Nanobody variants against aminoglycoside 2'-N-acetyltransferase I

Target, the Streptoalloteichus enzyme: MRTVRDEELTTAELAELRAFLDAAYDYEFGDEDWRHALGGWHVLGSVDGALVAHAAVIPRTLHSGSRAWRTGYVEAVGVRPDQRGHGHGRTVMLAAADHLRTTYELGALSAGPQNWAFYERLGWLRWTGPTFVEVNGERRRTTEDDGEVFVLPTPATGEFDQTAPLVCEWRSGDAW

Starting nanobody (VHH): EVQLVESGGGLVQAGGSLRLSCVASGITIDDNLMAWYRQPPGNERDWVATIFDDYIGYADSVKGRFTVSRDNAKNTLYLQMNSLEPEDTATYYCWDQQKNIWGQGTLVTVSS

The two are predicted to dock like this:
């Protein structure tokens, strides 16, 4: 596993990563998904010099009540299709968690129900409170994301209530 | 009752080695994600190393110098620290993710 900042990847490495993600997501990985995976850190798994797994950790701010967290938001988790079932996804997520515990006050991600058990076994906690996105100082409900946001506490998280409102900042594309 | 008890800290000269131990009771460490953290004087706790099944992770500052391991029969986590430097001076803690339990720490002082 190799953990690097965005700017440490060459143009060729970024092109390889994009092609990897396109394949890992069955070519349903769009330009906005790609933009969401940039601006932070990448955890890269390789076998014989070939990329087999990836996760991005992106800086975001999440809020609950009066508490705001510098958050490592995990994006673009993928395993090369012919390498699935070998534990690469688990390994890349454990390395991403090690990184975010070093850099951020909280980890977070969004995942569909088919992946909930996977993240729960790794110690991620499903947020049960209502989710929101903040647009121009006003909160909007993201009811389709309720129950699909997971958090990973760090030594710096402090106390929190998984049943309270959780708020992210607006971005183009999917809010969570 | 779950407890983690660190030992093996002390004063060592730069370039030296120490092995830290963390004895667990009330949990079985072979099923858990376990980690070492350290807190330098006047600073926050920093992640050092993680072990979970066959996964091992290290902070960049310790790669190649520190080795985490465990002995499941003794329910003990180890940190072998080689090529110690003054910046490694800290209180070292073990941590269990599942129970979110910390040990009380063991002080390592590296002198030049």

The site is largely helical, with nonpolar L94 lying among the charged target residues R90, D98 and R101. In the binder's CDR2, T50 and Y55 hydrogen-bond to D98, F52 rests against L94, and D53 and D54 form salt bridges with R90. In CDR3, W95 and Q97 meet R101. From the framework, W47 lies against D98, while Y37 and W102 cover the target's P155.

All structures and binding outcomes here are computed predictions, with no measurement behind them. Residues are numbered sequentially along each chain, not by an antibody scheme. Every mutation is in the binder, and each variant is built on and compared with the baseline, the best design so far.

1. Predicted effect on affinity of T50V, in CDR2: strongly detrimental. Threonine both touches and hydrogen-bonds to target D98; with valine, the binder has no reliable placement. Valine is about the same size but has a methyl in place of the hydroxyl, which suggests that the hydrogen bond matters.

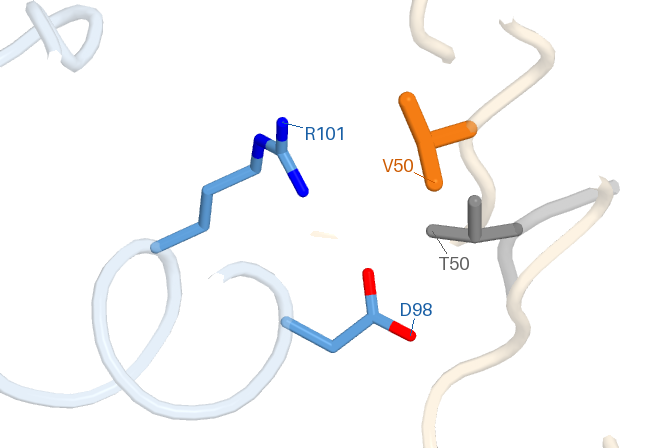
T50V beside target D98 and R101, with the old side chain gray, the new one orange and target residues blue. Here and below, any dashes link polar atoms that lie close in one sampled model; a bond that most other predictions lack is treated as absent in the text.

2. If the binder takes on L33M in CDR1, its engagement will likely be greatly impaired. Leucine grazes target L94 and R101; methionine grazes these and L122, while binder Y55 loses contact with target T91. Such small shifts do not readily explain so large a loss.

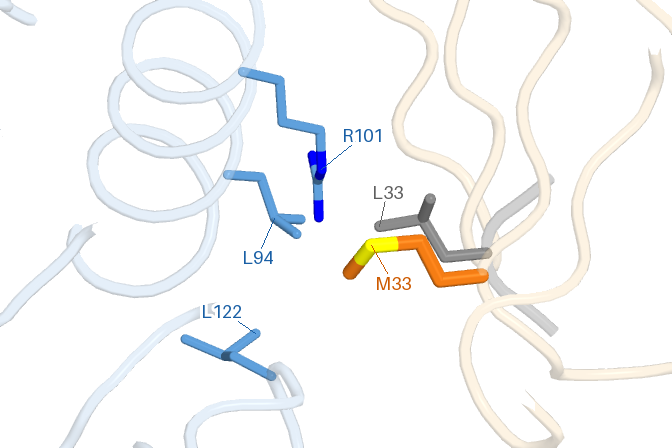
L33M with target L94, R101 and L122.

3. The binder bearing Y55M in CDR2 is predicted to stick far worse than the baseline. Tyrosine lies across target T91, L94, A95 and D98, hydrogen-bonding to D98 and the A95 backbone. Methionine offers neither ring nor hydroxyl, a plausible reason why no dependable complex emerges.

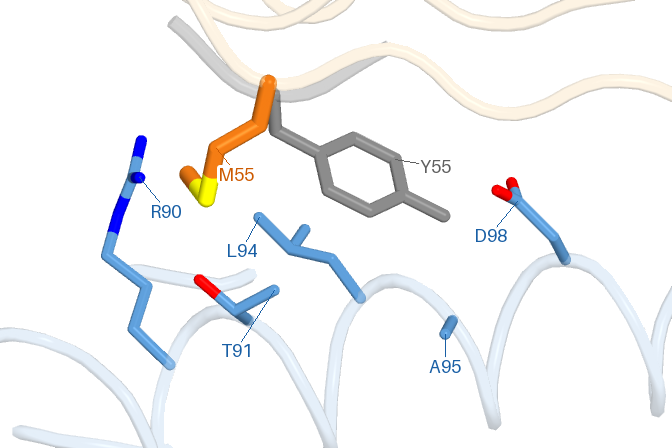
Y55M laid onto the earlier design's pose, near target T91, L94, A95 and D98.

4. With Y55V, predicted binding weakens sharply, and the binder's position becomes uncertain. Valine is short and nonpolar, so it probably cannot span the helix surface that tyrosine covers or replace its bonds to target A95 and D98.

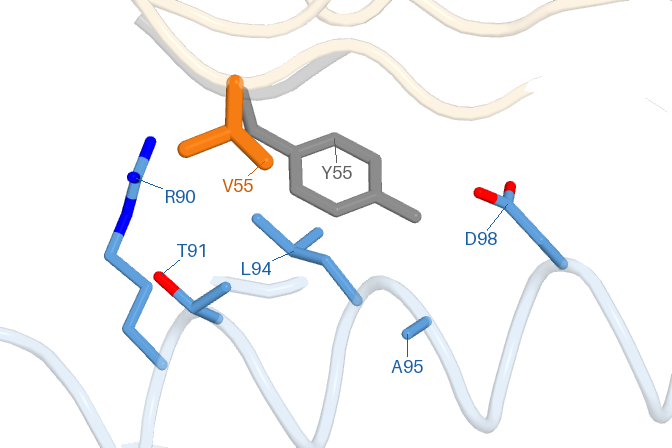
Y55V overlaid on the earlier design's pose, with target T91, L94, A95 and D98.

5. Expected effect on affinity of F52Q with G57Y, both in CDR2: strongly detrimental. In the baseline, F52 covers target L94 and G57 just brushes D98. The variant cannot be placed with confidence. Lost nonpolar contact or added bulk could be responsible, and the pair does not separate them.

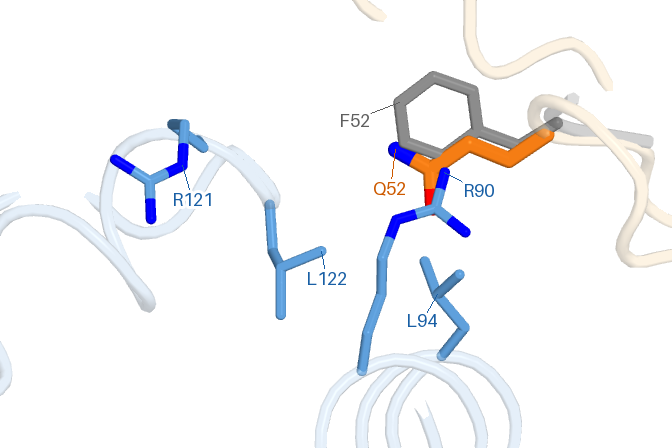
F52Q laid onto the earlier design's pose, near target R90, L94, R121 and L122.

6. If the binder takes on F52I, its engagement will likely be severely impaired. The complex, in which phenylalanine meets target L94, is no longer well defined. Isoleucine is also hydrophobic, so the ring's shape or reach appears to count.

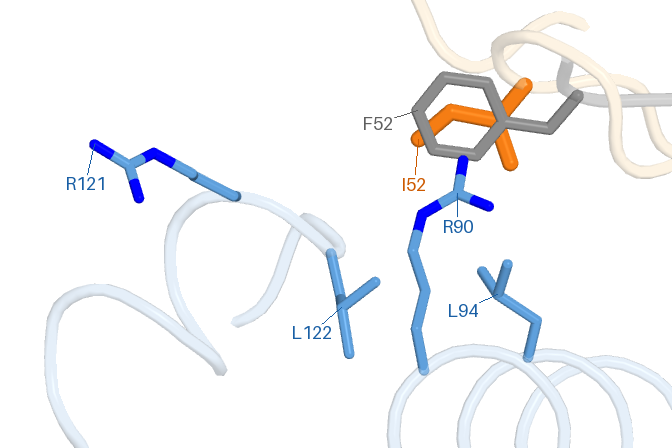
F52I with target R90, L94, R121 and L122.

7. The binder bearing L33F is expected to stick much worse than the baseline. Leucine only skims target L94 and R101, yet phenylalanine leaves no convincing bound arrangement. The space may be too tight for a ring, though the contacts do not establish this.

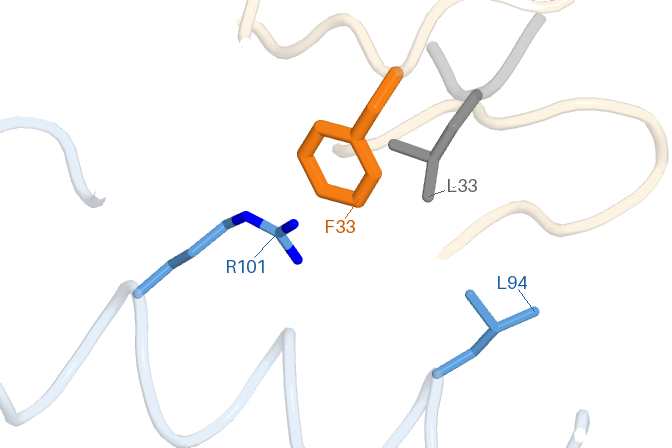
L33F beside target L94 and R101.

8. With T50R and Y55N, modelled binding weakens greatly. Both original residues hydrogen-bond to target D98, and the variant finds no reliable fit. Arginine could in principle pair with aspartate, but any such attraction seems insufficient here. Neither mutation can be blamed alone.

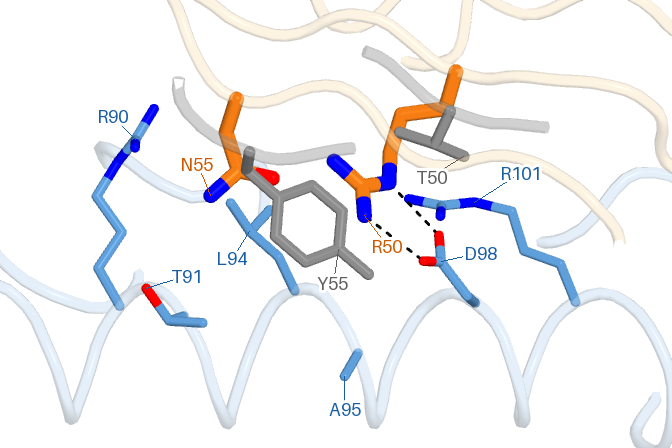
T50R and Y55N with target T91, L94, A95, D98 and R101.

9. Predicted effect on affinity of G57N: beneficial. Glycine scarcely reaches target D98, whereas asparagine hydrogen-bonds to it, joining binder T50 and Y55. A carboxylate can accept several hydrogen bonds, and a compact amide probably supplies another without crowding its neighbours. G57N enters the baseline.

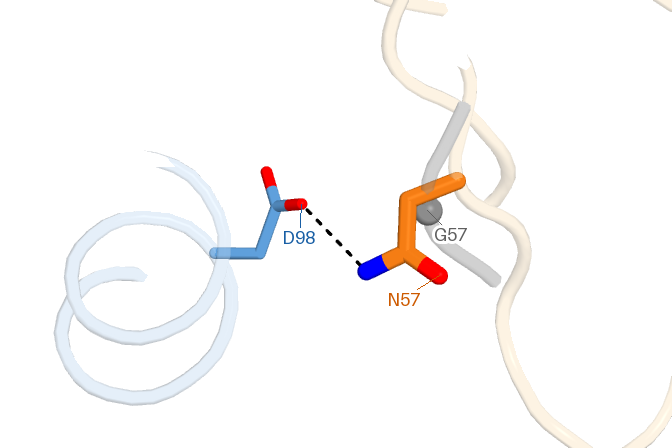
G57N beside target D98.

10. If the binder takes on F52V, its engagement will likely be greatly impaired. In the new baseline, F52 touches target L94 and its backbone hydrogen-bonds to R90. Valine keeps the L94 contact but loses the bond, perhaps because the smaller, branched side chain seats the loop differently.

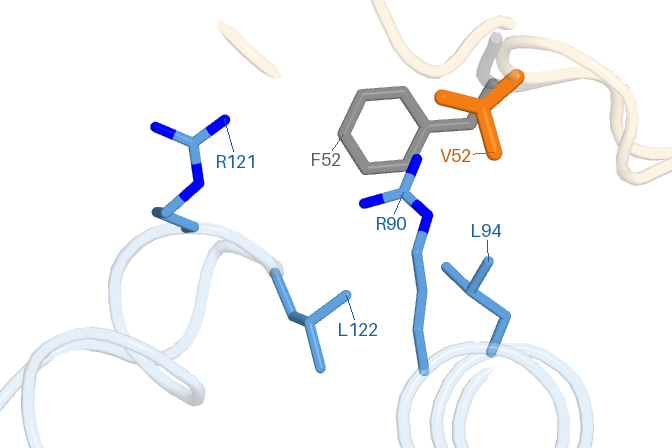
F52V with target R90, L94, R121 and L122.

11. The binder bearing L33Q and F52E is predicted to stick far worse than the baseline. Q33 turns a glancing contact with target R101 into a hydrogen bond, and E52 keeps phenylalanine's contacts while adding a salt bridge to R90. Binder Y37 also gains contact with R101, but binder Q97 loses its hydrogen bonds to R101 and the target's L122 backbone. That loss, or the cost of stripping water from the new polar groups, may outweigh the gains.

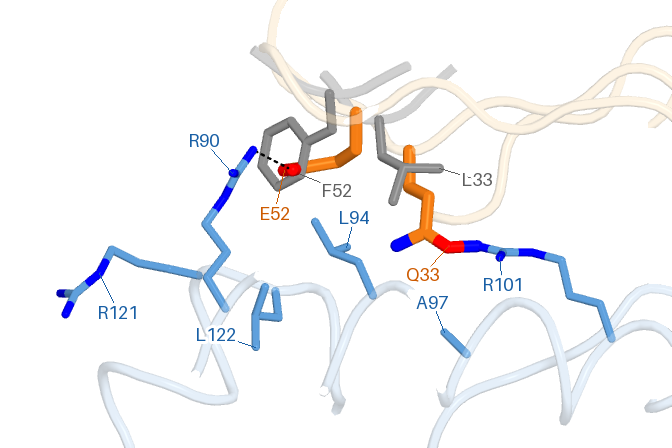
L33Q and F52E with target R90, L94, R101 and L122.

12. With F52D, computed binding weakens. Aspartate keeps the backbone bond to target R90 and adds a salt bridge, but it gives up L94, and binder D53 loses its own bridge to R90. The variant seems to trade one ion pair for another while sacrificing nonpolar contact.

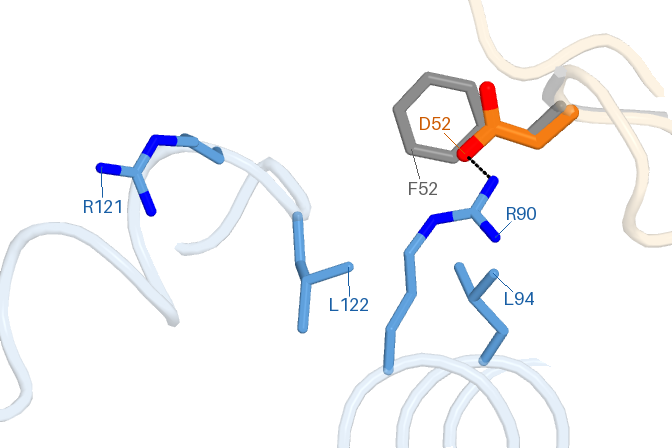
F52D with target R90, L94, R121 and L122.

13. Expected effect on affinity of N100L, in CDR3: beneficial. Asparagine has no lasting contact with the target, while leucine settles against its P153. Proline's nonpolar ring suits an aliphatic partner, and this probably extends the hydrophobic patch around target P155. N100L joins G57N in the baseline.

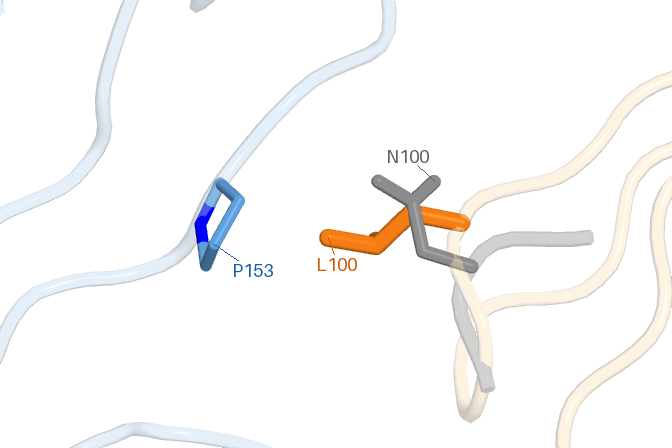
N100L beside target P153.

14. If the binder takes on Y55L, its engagement will likely be severely impaired. The baseline tyrosine lies against target L94 and D98 and bonds to D98 and the A95 backbone. Leucine yields no trustworthy complex, so, as with methionine and valine, hydrophobicity alone appears inadequate.

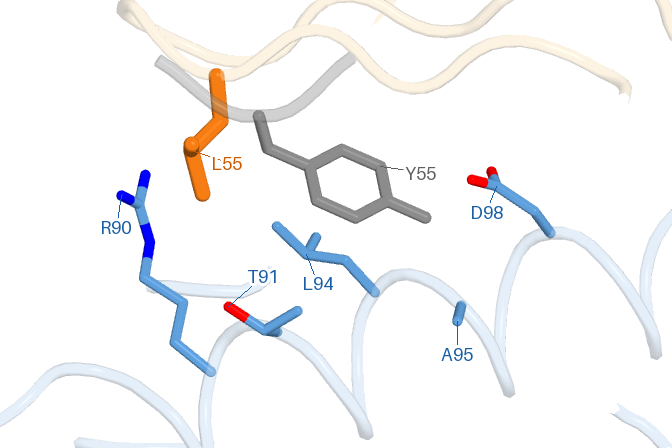
Y55L with target T91, L94, A95 and D98.

15. The binder bearing T50K is expected to stick much worse than the baseline. Threonine's close, hydrogen-bonded fit against target D98 gives way to an uncertain placement. Lysine has the complementary charge but may be too long for this spot.

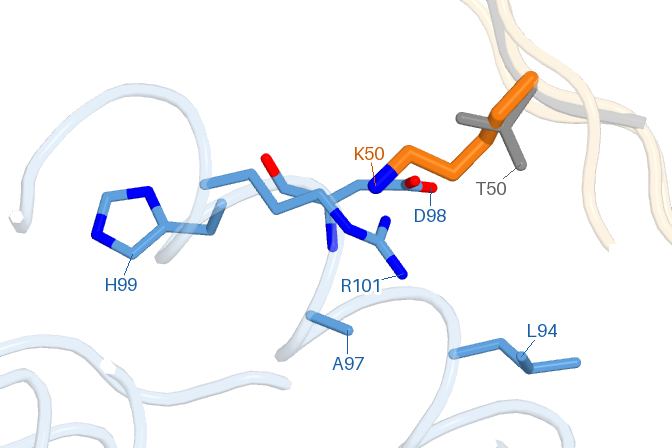
T50K laid onto the earlier design's pose, near target L94, A97, D98, H99 and R101.

16. With T50N and N57H, predicted binding weakens sharply. T50 and N57 both hydrogen-bond to target D98, and their replacements leave the complex poorly defined. Both new side chains can donate hydrogen bonds, so geometry may be the obstacle, though the share of each mutation is unknown.

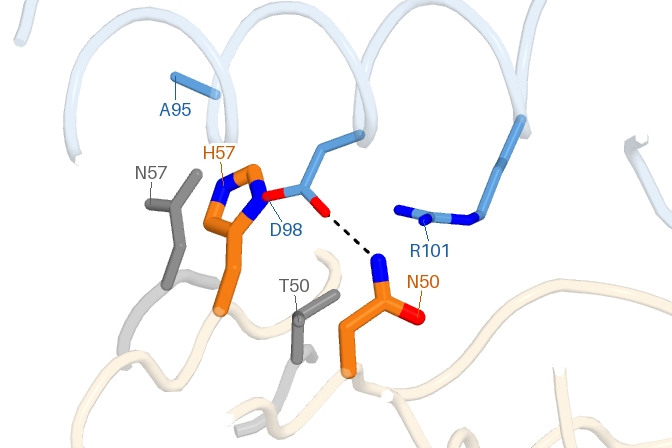
T50N and N57H with target A95, D98 and R101.

17. Predicted effect on affinity of N32R in CDR1 with D53E in CDR2: beneficial. Position 32 makes no persistent target contact before or after, and E53 retains the salt bridge to target R90. Glutamate's extra reach might ease that pairing, but the contacts neither explain the gain nor assign it to one mutation. Both enter the baseline.

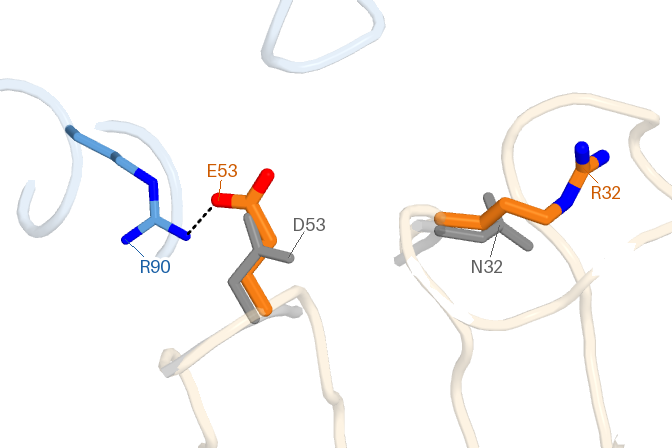
N32R and D53E with target R90.

The best design carries N32R, D53E, G57N and N100L. It has a confidently modelled interface and is predicted to bind far better than the starting nanobody.

Final sequence: EVQLVESGGGLVQAGGSLRLSCVASGITIDDRLMAWYRQPPGNERDWVATIFEDYINYADSVKGRFTVSRDNAKNTLYLQMNSLEPEDTATYYCWDQQKLIWGQGTLVTVSS

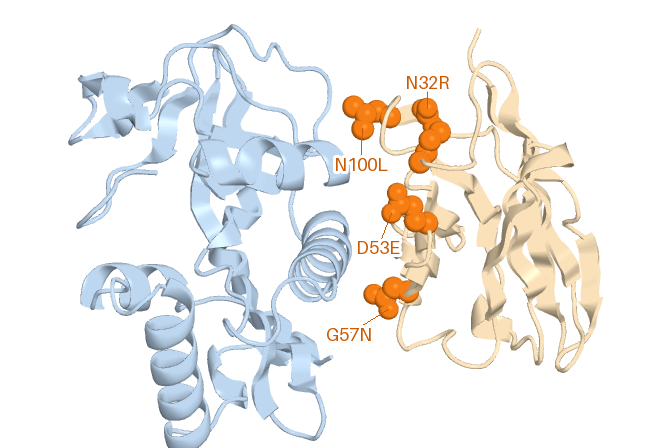
The whole final complex, with the target pale blue, the binder pale orange and side chains that differ from the start as orange spheres.

The predictions favor a binder that surrounds target D98 with neutral hydrogen-bond donors: threonine at 50, tyrosine at 55 and asparagine at 57. They favor phenylalanine at 52 against target L94, acidic residues at 53 and 54 facing R90, and leucine at 33 beside R101. On the target's proline-bearing loop they favor nonpolar cover, with leucine at 100 on P153 and binder Y37, W95 and W102 on P155. Those aromatics, like binder W47, D54 and Q97, are supported by their modelled contacts and are not tested by mutation.

The predictions disfavor nonaromatic replacements at 52 or 55, valine or a long cationic side chain at 50, and methionine or phenylalanine at 33. They also argue against new polar contacts that displace existing ones. The clearest predicted gains come from giving a little-used position a suitable partner while leaving the established contacts in place.